Reading a minibinder's interface with an Xrn1 N-terminal domain

The surface this binder covers is made of a helix, a neighboring beta strand and a few nearby loop and helix residues. It belongs to an Xrn1 N-terminal domain-containing protein from Protostomia, and the sequence shown may be one domain of that protein. The binder is a 64-residue miniprotein. Nothing here comes from experiment: every structure and every effect on binding is a computational prediction.

Target sequence: MGVPKFFRYISERYPCLSELVREYQIPEFDNLYLDMNGIIHMCSHPDDGNPHFRITEEKIIKDIFHYIEVLFRMIRPQKLFFMAIDGVAPRAKMNQQRGRRFRSAKDAEKQTNQAIQRGETLPEEARFDSNCITPGTVFMARLHEQLKYLVVDKISNDPLWQQCTIILSGHETPGEGEHKIMDYIRYMRSQPGYDPNTRHCLYGLDADLIMLGLCTHEPHFSLLREEVKFGKKSKRTSVPEETTFFLLHLSLMREYLELEFMPLKDKLKGFEFDLEKIIDDWVCVCLT

Starting binder: MSERYRRLVDAVVERAKNMPPVKFDIMRMRREIRGGKLYNVYEVLLILADGRRLPGPLRVEVPQ

In silico complex, binder last:
């Protein structure tokens, strides 16, 4: 069962897993982790169906910063703010990314040709090339420099940001963003004096984050996610004020997974039932 | 470039005076109070033109 079907299956059985984010009803968190590549991808508008659409790099960067600021104000982390951007990607994922970018380019060319055939006049400036959001590009280097300016400004001038430690793990640090986040959480767990009641919030668009979050074995771990709006005809908005957000509480998901495994527990008479090992085995199967 | 960022750059340049850095990466930052005075504390990694990362991180303190 793939990760999207797994989430759908669990959500249909246990609809209380996700909590709508509303004013005055946000739980307190210690740490906020952003998997930045979803935000970058969304703000670059790679799947816009309008061949007349143009956006500058300056606007993309400004929109990314605004999205970050909205997420920060929503969660208000009290100890740590960790921003992770993809660095070096594995060969298999690079091939998948290359294929997706090729298909997007073909779709954009098709839209352009159809508009010309209809007699439309297109703007002279080039559309933003979504291949520029690949690690190591000039755009990503520019974005990283601008992020350094942002975080220095915020730690200097914004009281909310001043209450936490800020970590920026950019494209020059190798590894996928989500794995850099998980590595840091494992590192913190291994340190003397780590608070086992640390309250984690992870934002990201990758469906695999549910499984990765379960593998942390942290008792207070929630995912911040946008509501998926309508089918293929709907555009995902890059405007966070127009977006509905949900919190998925992984501690509650663990409780429901235990209920799903209850019949196995009865069959293990004389042997130790280890829910965390069962979850790890399940997650390993789902990620393959 | 903001004045706050320029002060960080100046502090990094002073700490790296005998090294030929091209740029730096900010790995971690936090606000600290030391002796009753506010500081922004940065942990930076110096990067040479050929892309080599110098041993680090370098602790840089910028008074506020």
């Amino acid at each position: 069962m793939g990760v999207p079907k797994f989430f759908r299956y669990i959500s249909e059985r246990y609809p209380c897993l996700s909590e709508l984010v509303r004013e005055y009803q946000i739980p307190e968190f210690d740490n906020l982790y952003l998997d930045m590549n979803g935000i970058i991808h969304m703000c670059s508008h790679p799947d816009d169906g309008n061949p007349h659409f143009r956006i500058t790099e300056e606007k993309i960067i400004k929109d990314i910063f605004h999205y970050i600021e909205v997420l920060f104000r929503m969660i208000r982390p009290q100890k740590l703010f960790f921003m992770a951007i993809d660095g070096v990607a594995p060969r298999a994922k690079m091939n998948q990314q290359r294929g997706r970018r090729f298909r997007s380019a073909k779709d954009a060319e098709k839209q352009t040709n159809q508009a010309i055939q209809r007699g439309e006049t297109l703007p002279e400036e080039a559309r933003f090339d979504s291949n520029c959001i690949t690690p190591g590009t000039v755009f990503m280097a520019r974005l990283h420099e601008q992020l350094k300016y942002l975080v220095v400004d915020k730690i200097s001038n914004d009281p909310l940001w001043q209450q936490c430690t800020i970590i920026l793990s950019g494209h020059e640090t190798p590894g996928e963003g989500e794995h850099k986040i998980m590595d840091y959480i494992r590192y913190m767990r291994s340190q003397p004096g780590y608070d086992p009641n640390t309250r984690h919030c992870l934002y990201g668009l990758d469906a695999d984050l549910i499984m990765l979050g379960l593998c942390t074995h942290e008792p207070h771990f929630s995912l911040l996610r946008e509501e998926v709006k309508f089918g293929k005809k709907s555009k995902r908005t890059s405007v966070p004020e127009e977006t509905t957000f949900f919190l998925l509480h992984l501690s509650l998901m663990r409780e429901y997974l235990e209920l799903e495994f209850m019949p196995l527990k009865d069959k293990l008479k004389g042997f130790e039932f280890d829910l965390e090992k069962i979850i790890d085995d399940w997650v390993c199967v789902c990620l393959t | 470039m903001s004045e706050r960022y320029r002060r960080l750059v100046d502090a990094v340049v002073e700490r790296a005076k005998n090294m030929p850095p091209v740029k730096f990466d900010i790995m971690r930052m936090r606000r600290e109070i030391r002796g009753g005075k506010l500081y922004n504390v940065y942990e930076v990694l110096l990067i040479l033109a050929d892309g080599r990362r110098l041993p680090g991180p370098l602790r840089v303190e910028v008074p506020q």

On the target, the helix presents H144, K148, Y149, V151, V152, I155 and S156, and the strand runs from T165 to L168. Q162, E172 and Y184 lie around them. The binder meets this surface mainly with its first helix and first two strands. Each variant is compared with the parent, meaning the best design so far, which at the outset is the starting binder.

The first variant is Y5L. In the parent, Y5 sits in the binder's first helix and rests against K148, Y149 and V152 of the target helix. Y5L is a large predicted loss for binding. The variant cannot be placed on the target with confidence, so there are no new contacts to read. Leucine is hydrophobic but shorter than tyrosine and not flat, which suggests that greasiness alone is not enough here.

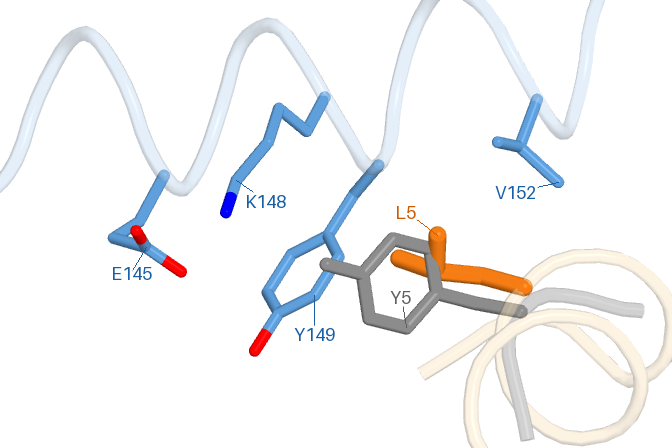
Y5L laid onto the parent's pose near target E145, K148, Y149 and V152, with the old side chain gray, the new one orange and target residues blue. Only one of the repeated predictions is pictured each time, with dashes for its possible hydrogen bonds; the text follows the consensus of the predictions, so the two can differ.

Y5N puts a small polar amide in place of the same ring, which spans target K148, Y149 and V152. Modelled binding drops sharply. N5 reaches only Y149, and a new salt bridge between binder R4 and target D153 does not make up the difference. Asparagine probably offers too little nonpolar surface to cover the valine and the hydrocarbon stem of the lysine.

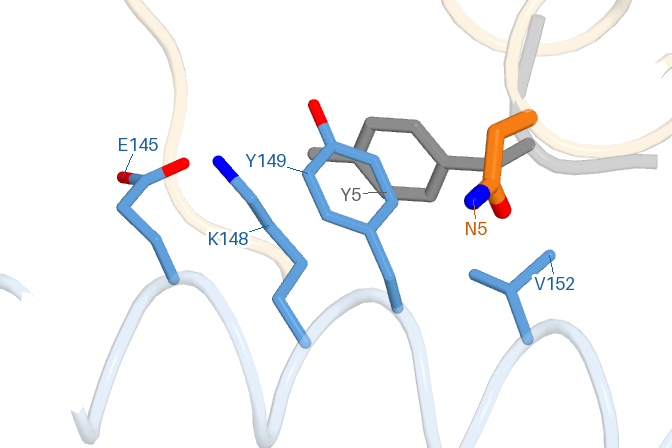
Y5N with target E145, K148, Y149 and V152.

R31H changes a residue of the binder's first strand, where arginine hydrogen-bonds to the backbone of target I155 and S156 and leans on Q162. Once the change is made, the binder is expected to grip the target more loosely than the parent does. H31 touches I155 and Q162 but makes neither hydrogen bond. Elsewhere, binder D25 settles against target H144, while binder K23 loses its salt bridge to target E172 and binder R53 its hydrogen bond to that residue's backbone. The end of a helix exposes backbone carbonyls, and a long, positive arginine is likely better at reaching them than histidine.

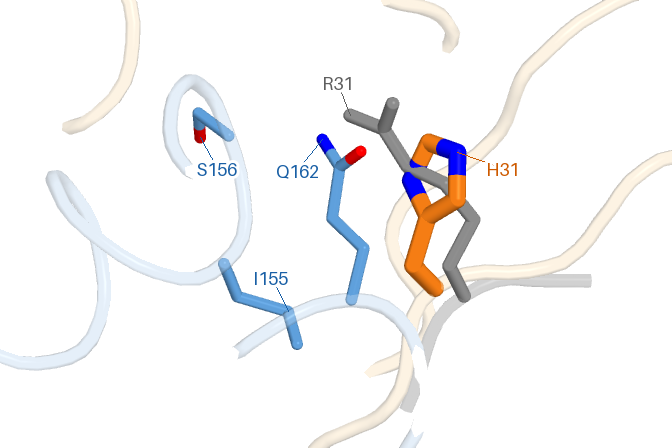
R31H with target I155, S156 and Q162.

M29F lies on the same strand. The methionine touches target V151 and I166, and its backbone pairs with that of I166. The modelled complex bearing M29F is likely far looser than the parent's. Yet F29 keeps those contacts and adds V152 and I155, while binder D25 gains contact with target H144 and binder R30 loses touch with target T165. The contacts do not readily explain so large a loss. Perhaps a rigid ring crowds a space to which flexible methionine can adapt; touching more residues need not mean fitting better.

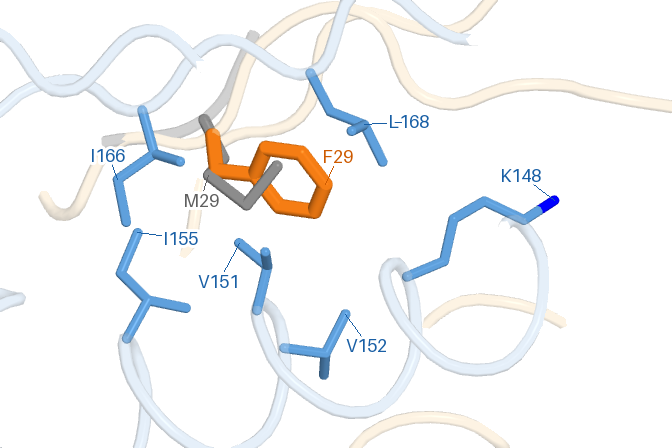
M29F with target K148, V151, V152, I155, I166 and L168.

M27Y replaces a first-strand methionine that only grazes target I166, I167 and L168. When it is introduced, the complex is predicted to be about as tight as before. Y27 lies against I167 and forms a backbone hydrogen bond with L168, and binder D25 again gains contact with target H144. These additions bring no clear benefit, possibly because accommodating the bulky ring offsets them. The parent stays as it is.

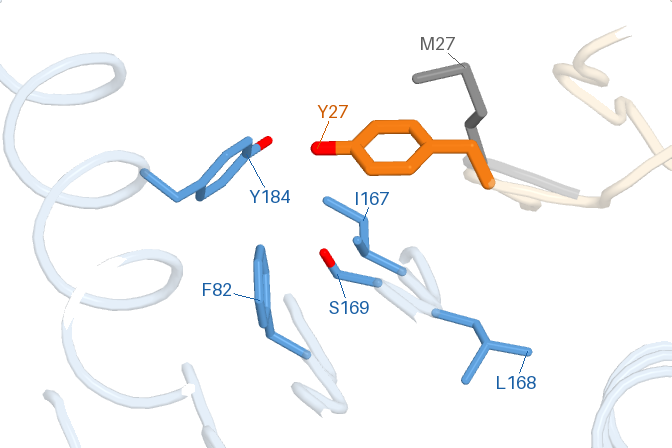
M27Y with target F82, I167, L168, S169 and Y184.

Y5F removes just the hydroxyl from the binder ring that covers target K148, Y149 and V152. By prediction, it leaves the binder about as potent at binding as the parent. F5 keeps the same contacts. Set beside leucine and asparagine, this suggests that the aromatic ring does the work and the hydroxyl is dispensable. With no clear gain, tyrosine is retained.

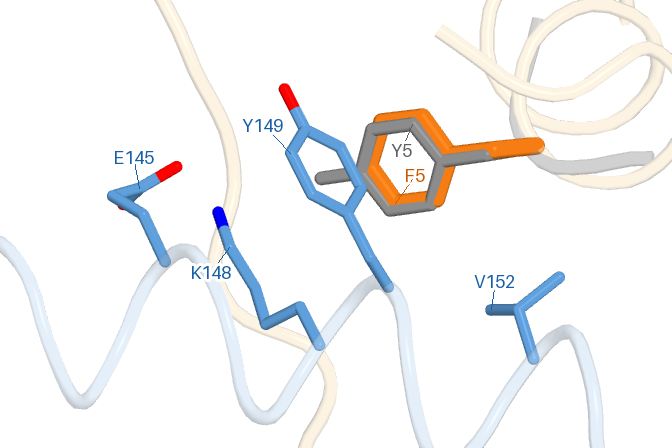
Y5F with target E145, K148, Y149 and V152.

F24Y adds a hydroxyl to a first-strand residue whose backbone hydrogen-bonds to target K148. The change is a computed loss for binding. Y24 keeps that bond, and binder D25 no longer sits close to the like charge of target E172, which ought to help if anything. The contacts leave this result unexplained.

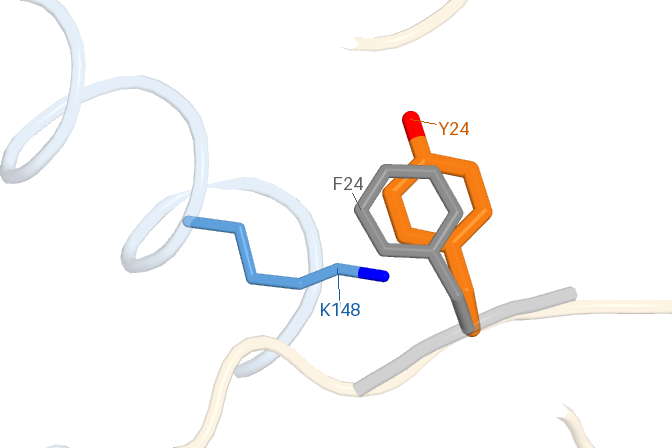
F24Y with target K148.

In R28Y, the outgoing arginine lies across T165 and I167 on the target strand and hydrogen-bonds to target Y184. Binding falls steeply in the model. Y28 still covers T165 and I167, but the bond to Y184 is gone. Arginine seems to do two jobs here, with its stem lying on the strand and its tip reaching a polar partner, and tyrosine manages only the first.

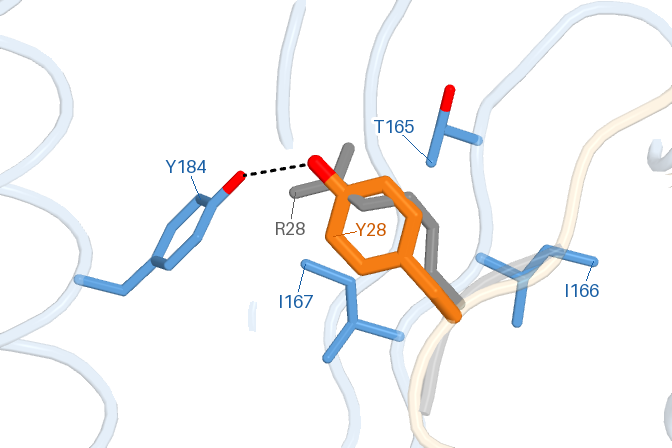
R28Y with target T165, I166, I167 and Y184.

Y42R moves to the binder's second strand, where tyrosine sits against V152 and I155 of the target helix. With this change, the binder is expected to hold the target far more loosely than the parent does. No reliable bound arrangement emerges. A plausible reason is that a charged, flexible side chain makes a poor cover for two hydrophobic residues, since burying its charge means giving up water.

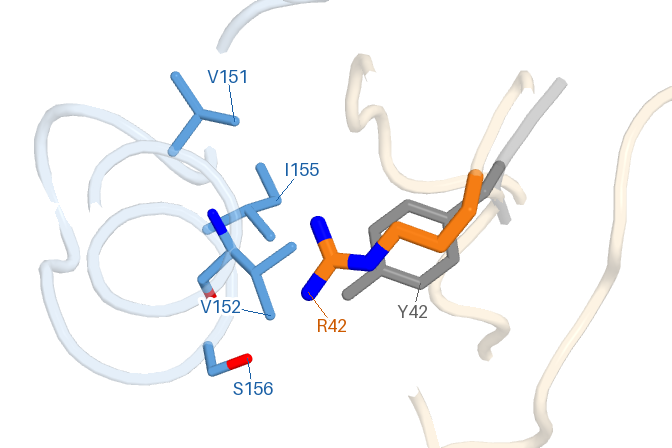
Y42R laid onto the parent's pose, with target V151, V152, I155 and S156.

M27L returns to the binder methionine that brushes target I166, I167 and L168. The predicted complex bearing M27L is likely tighter than the parent's. L27 makes a backbone hydrogen bond with L168, extending the pairing between the binder and target strands. Tyrosine made that bond too without a gain, so the bond alone is not the explanation. Leucine may support the pairing with less bulk than tyrosine and less flexibility than methionine. M27L is carried forward in the new parent.

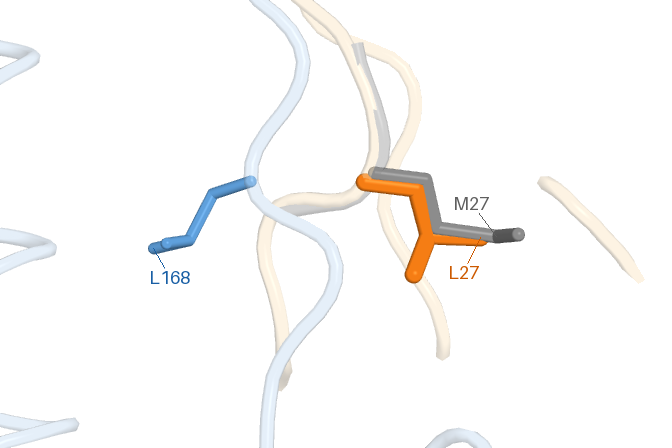
M27L with target L168.

D25L changes a first-strand aspartate that hydrogen-bonds to target H144 and sits near the like charge of target E172. With it, the computed complex is much weaker. The binder adopts a different pose, in which L25 touches K148 and pairs its backbone with L168, the partner of binder L27 in the parent. The bond to H144 may help hold the strands in register, and that appears to be worth more than relief from charge repulsion.

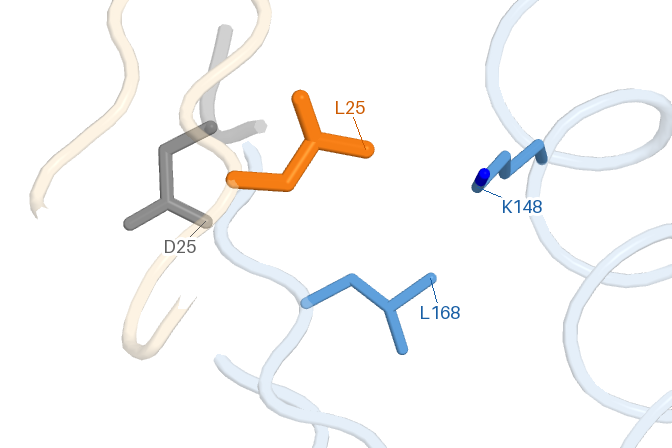
D25L with target K148 and L168, the old binder laid onto the new pose.

R53I alters a binder loop residue that, in the current parent, hydrogen-bonds to the backbone of target E172. The model suggests that the variant binds about as well as the parent. I53 has no lasting contact with the target, so the arginine's interaction seems to contribute little, as is common for polar contacts exposed to water. The change is not kept.

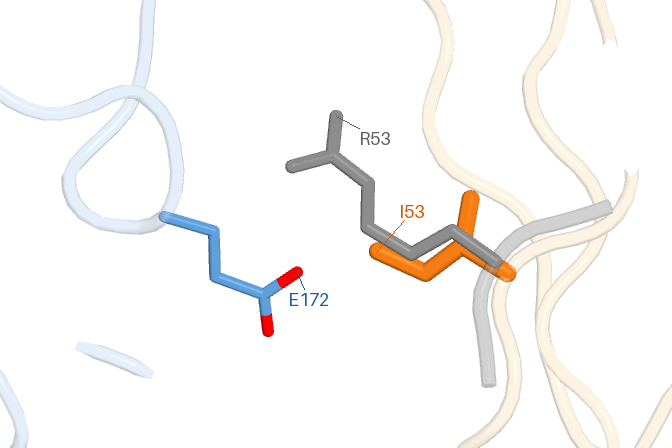
R53I with target E172.

R4P sits near the start of the binder's first helix, where arginine touches target S156. R4P is a predicted gain for binding. P4 still touches S156. Binder D25 now rests against target H144 and is clear of E172, and binder R31 trades its hydrogen bond to the backbone of target S156 for one to Q162. Binder K23 loses its salt bridge to target E172. Proline is often comfortable in the first turn of a helix and may steady this one beside Y5, although the small shifts elsewhere make the cause hard to pin down. R4P joins M27L in the parent.

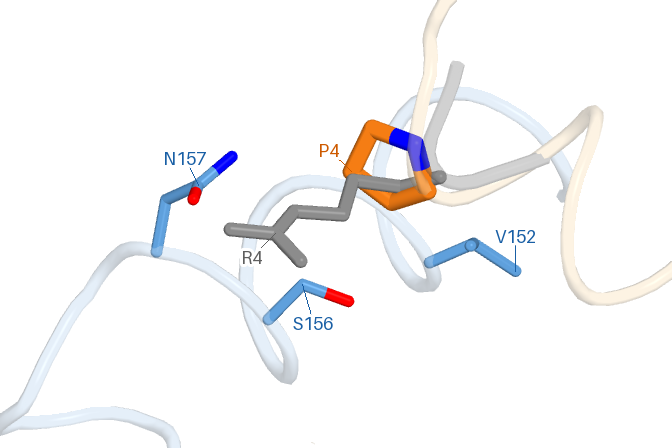
R4P with target V152, S156 and N157.

R30P places a proline in the binder's first strand, where arginine lies against target T165. Predicted binding drops a long way. P30 hardly reaches T165, and the damage spreads along the binder strand: L27 loses its backbone bond to target L168, R28 its bond to Y184, and R31 its bond to the backbone of I155. Proline has no amide hydrogen and restricts the backbone, so it probably distorts a strand that needs to lie evenly against the target.

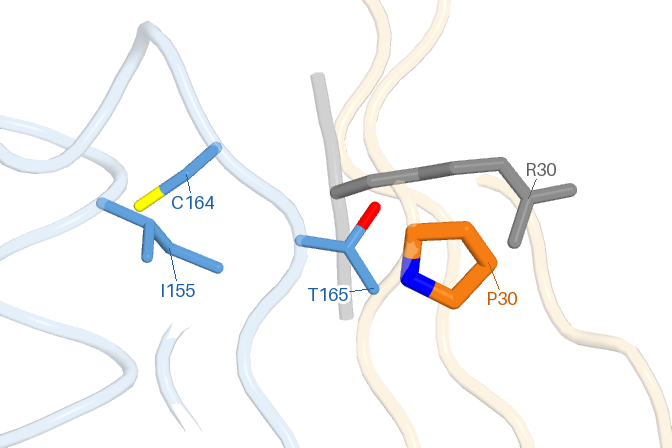
R30P with target I155, C164 and T165.

I26E puts a carboxylate on the binder's first strand in place of an isoleucine that rests against target K148. The binder is then expected to grip much more loosely than the parent. E26 forms no salt bridge with the lysine and instead touches target S169. Binder R28 loses its hold on target T165 and Y184, and R31 its bond to Q162. New contacts from binder P4, K23 and F24 to target V152, E172 and K148, respectively, do not compensate. The likely lesson is that isoleucine uses the lysine's hydrocarbon stem, so a nearby positive residue does not always call for an acid.

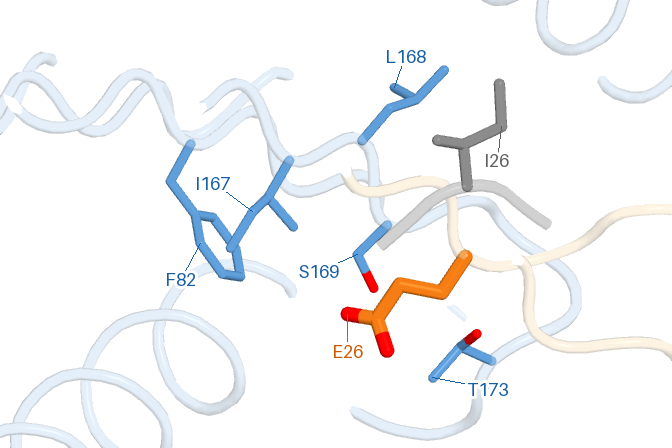
I26E with target F82, I167, L168, S169 and T173, the old binder laid onto the new pose.

M19N changes a binder loop residue with no persistent target contact. The modelled complex is likely no different in strength from the parent's. N19 also stays off the target, and binder R31 switches its hydrogen bond from target Q162 back to the backbone of S156. The position seems to matter little to the interface, and the parent keeps its methionine.

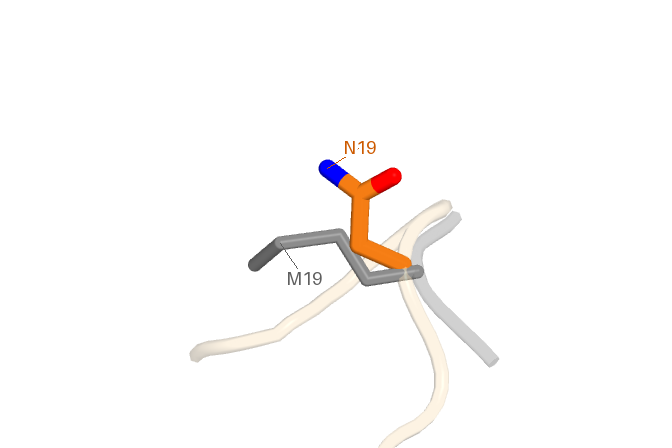
M19N, with no target residue close enough to be drawn.

R28Y is now made in the parent carrying R4P/M27L, where the arginine still spans target T165 and I167 and bonds to Y184. The predicted complex is weaker, though the drop is less severe than in the earlier background. Y28 again keeps the strand contacts and misses Y184. Elsewhere in the binder, K23 regains its salt bridge to target E172 as R53 loses one, D25 gives up its snug contact with H144 and nears E172, M29 loses contact with I155, and R31 regains its bond to the backbone of S156. The bond to Y184 is lost in both backgrounds, which supports the inference that it matters.

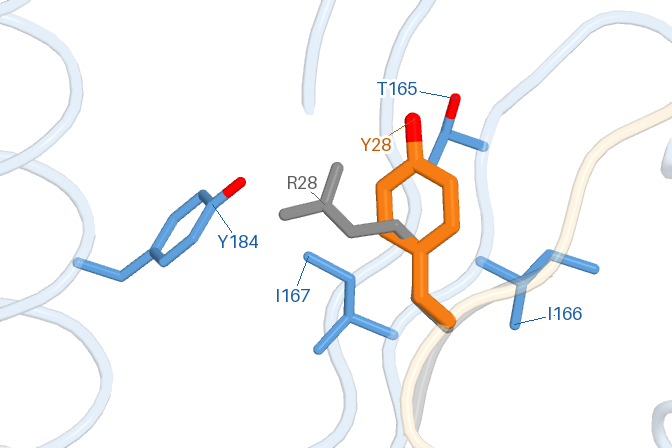
R28Y with target T165, I166, I167 and Y184.

The best design overall carries R4P/M27L. It is predicted to bind far better than the starting binder, and its interface is modelled with confidence.

Final binder: MSEPYRRLVDAVVERAKNMPPVKFDILRMRREIRGGKLYNVYEVLLILADGRRLPGPLRVEVPQ

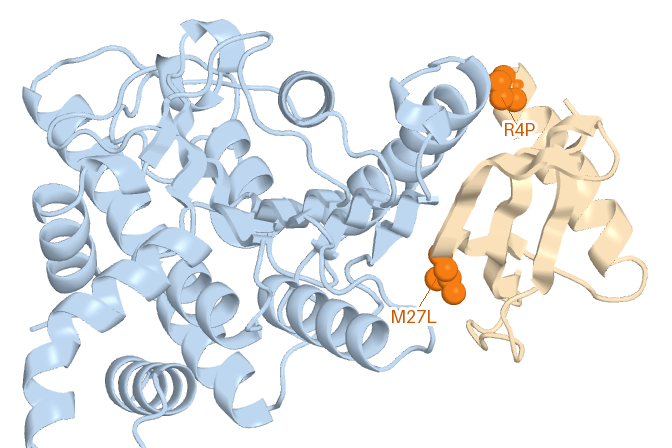
The whole final complex, with the target pale blue, the binder pale orange and the side chains that differ from the start as orange spheres.

The predictions favor a binder that pairs a strand with the target's strand while covering the adjacent helix. Binder positions 27 and 29 make the backbone bonds to target L168 and I166, with leucine preferred at 27 and methionine over phenylalanine at 29. Against the target helix, the models favor an aromatic ring at binder position 5, either tyrosine or phenylalanine, along with tyrosine at 42, isoleucine at 26 and phenylalanine at 24. Proline suits position 4, near the start of the binder's helix.

The favored polar anchors are binder D25 for target H144, R28 for Y184, and R31 for the backbone at the end of the target helix. Binder loop positions 19 and 53 look more forgiving. The predictions argue against charge at binder positions 26 and 42, proline at 30 within the paired strand, a smaller nonaromatic residue at 5, and replacing a polar anchor with a side chain that keeps the packing but loses the hydrogen bond.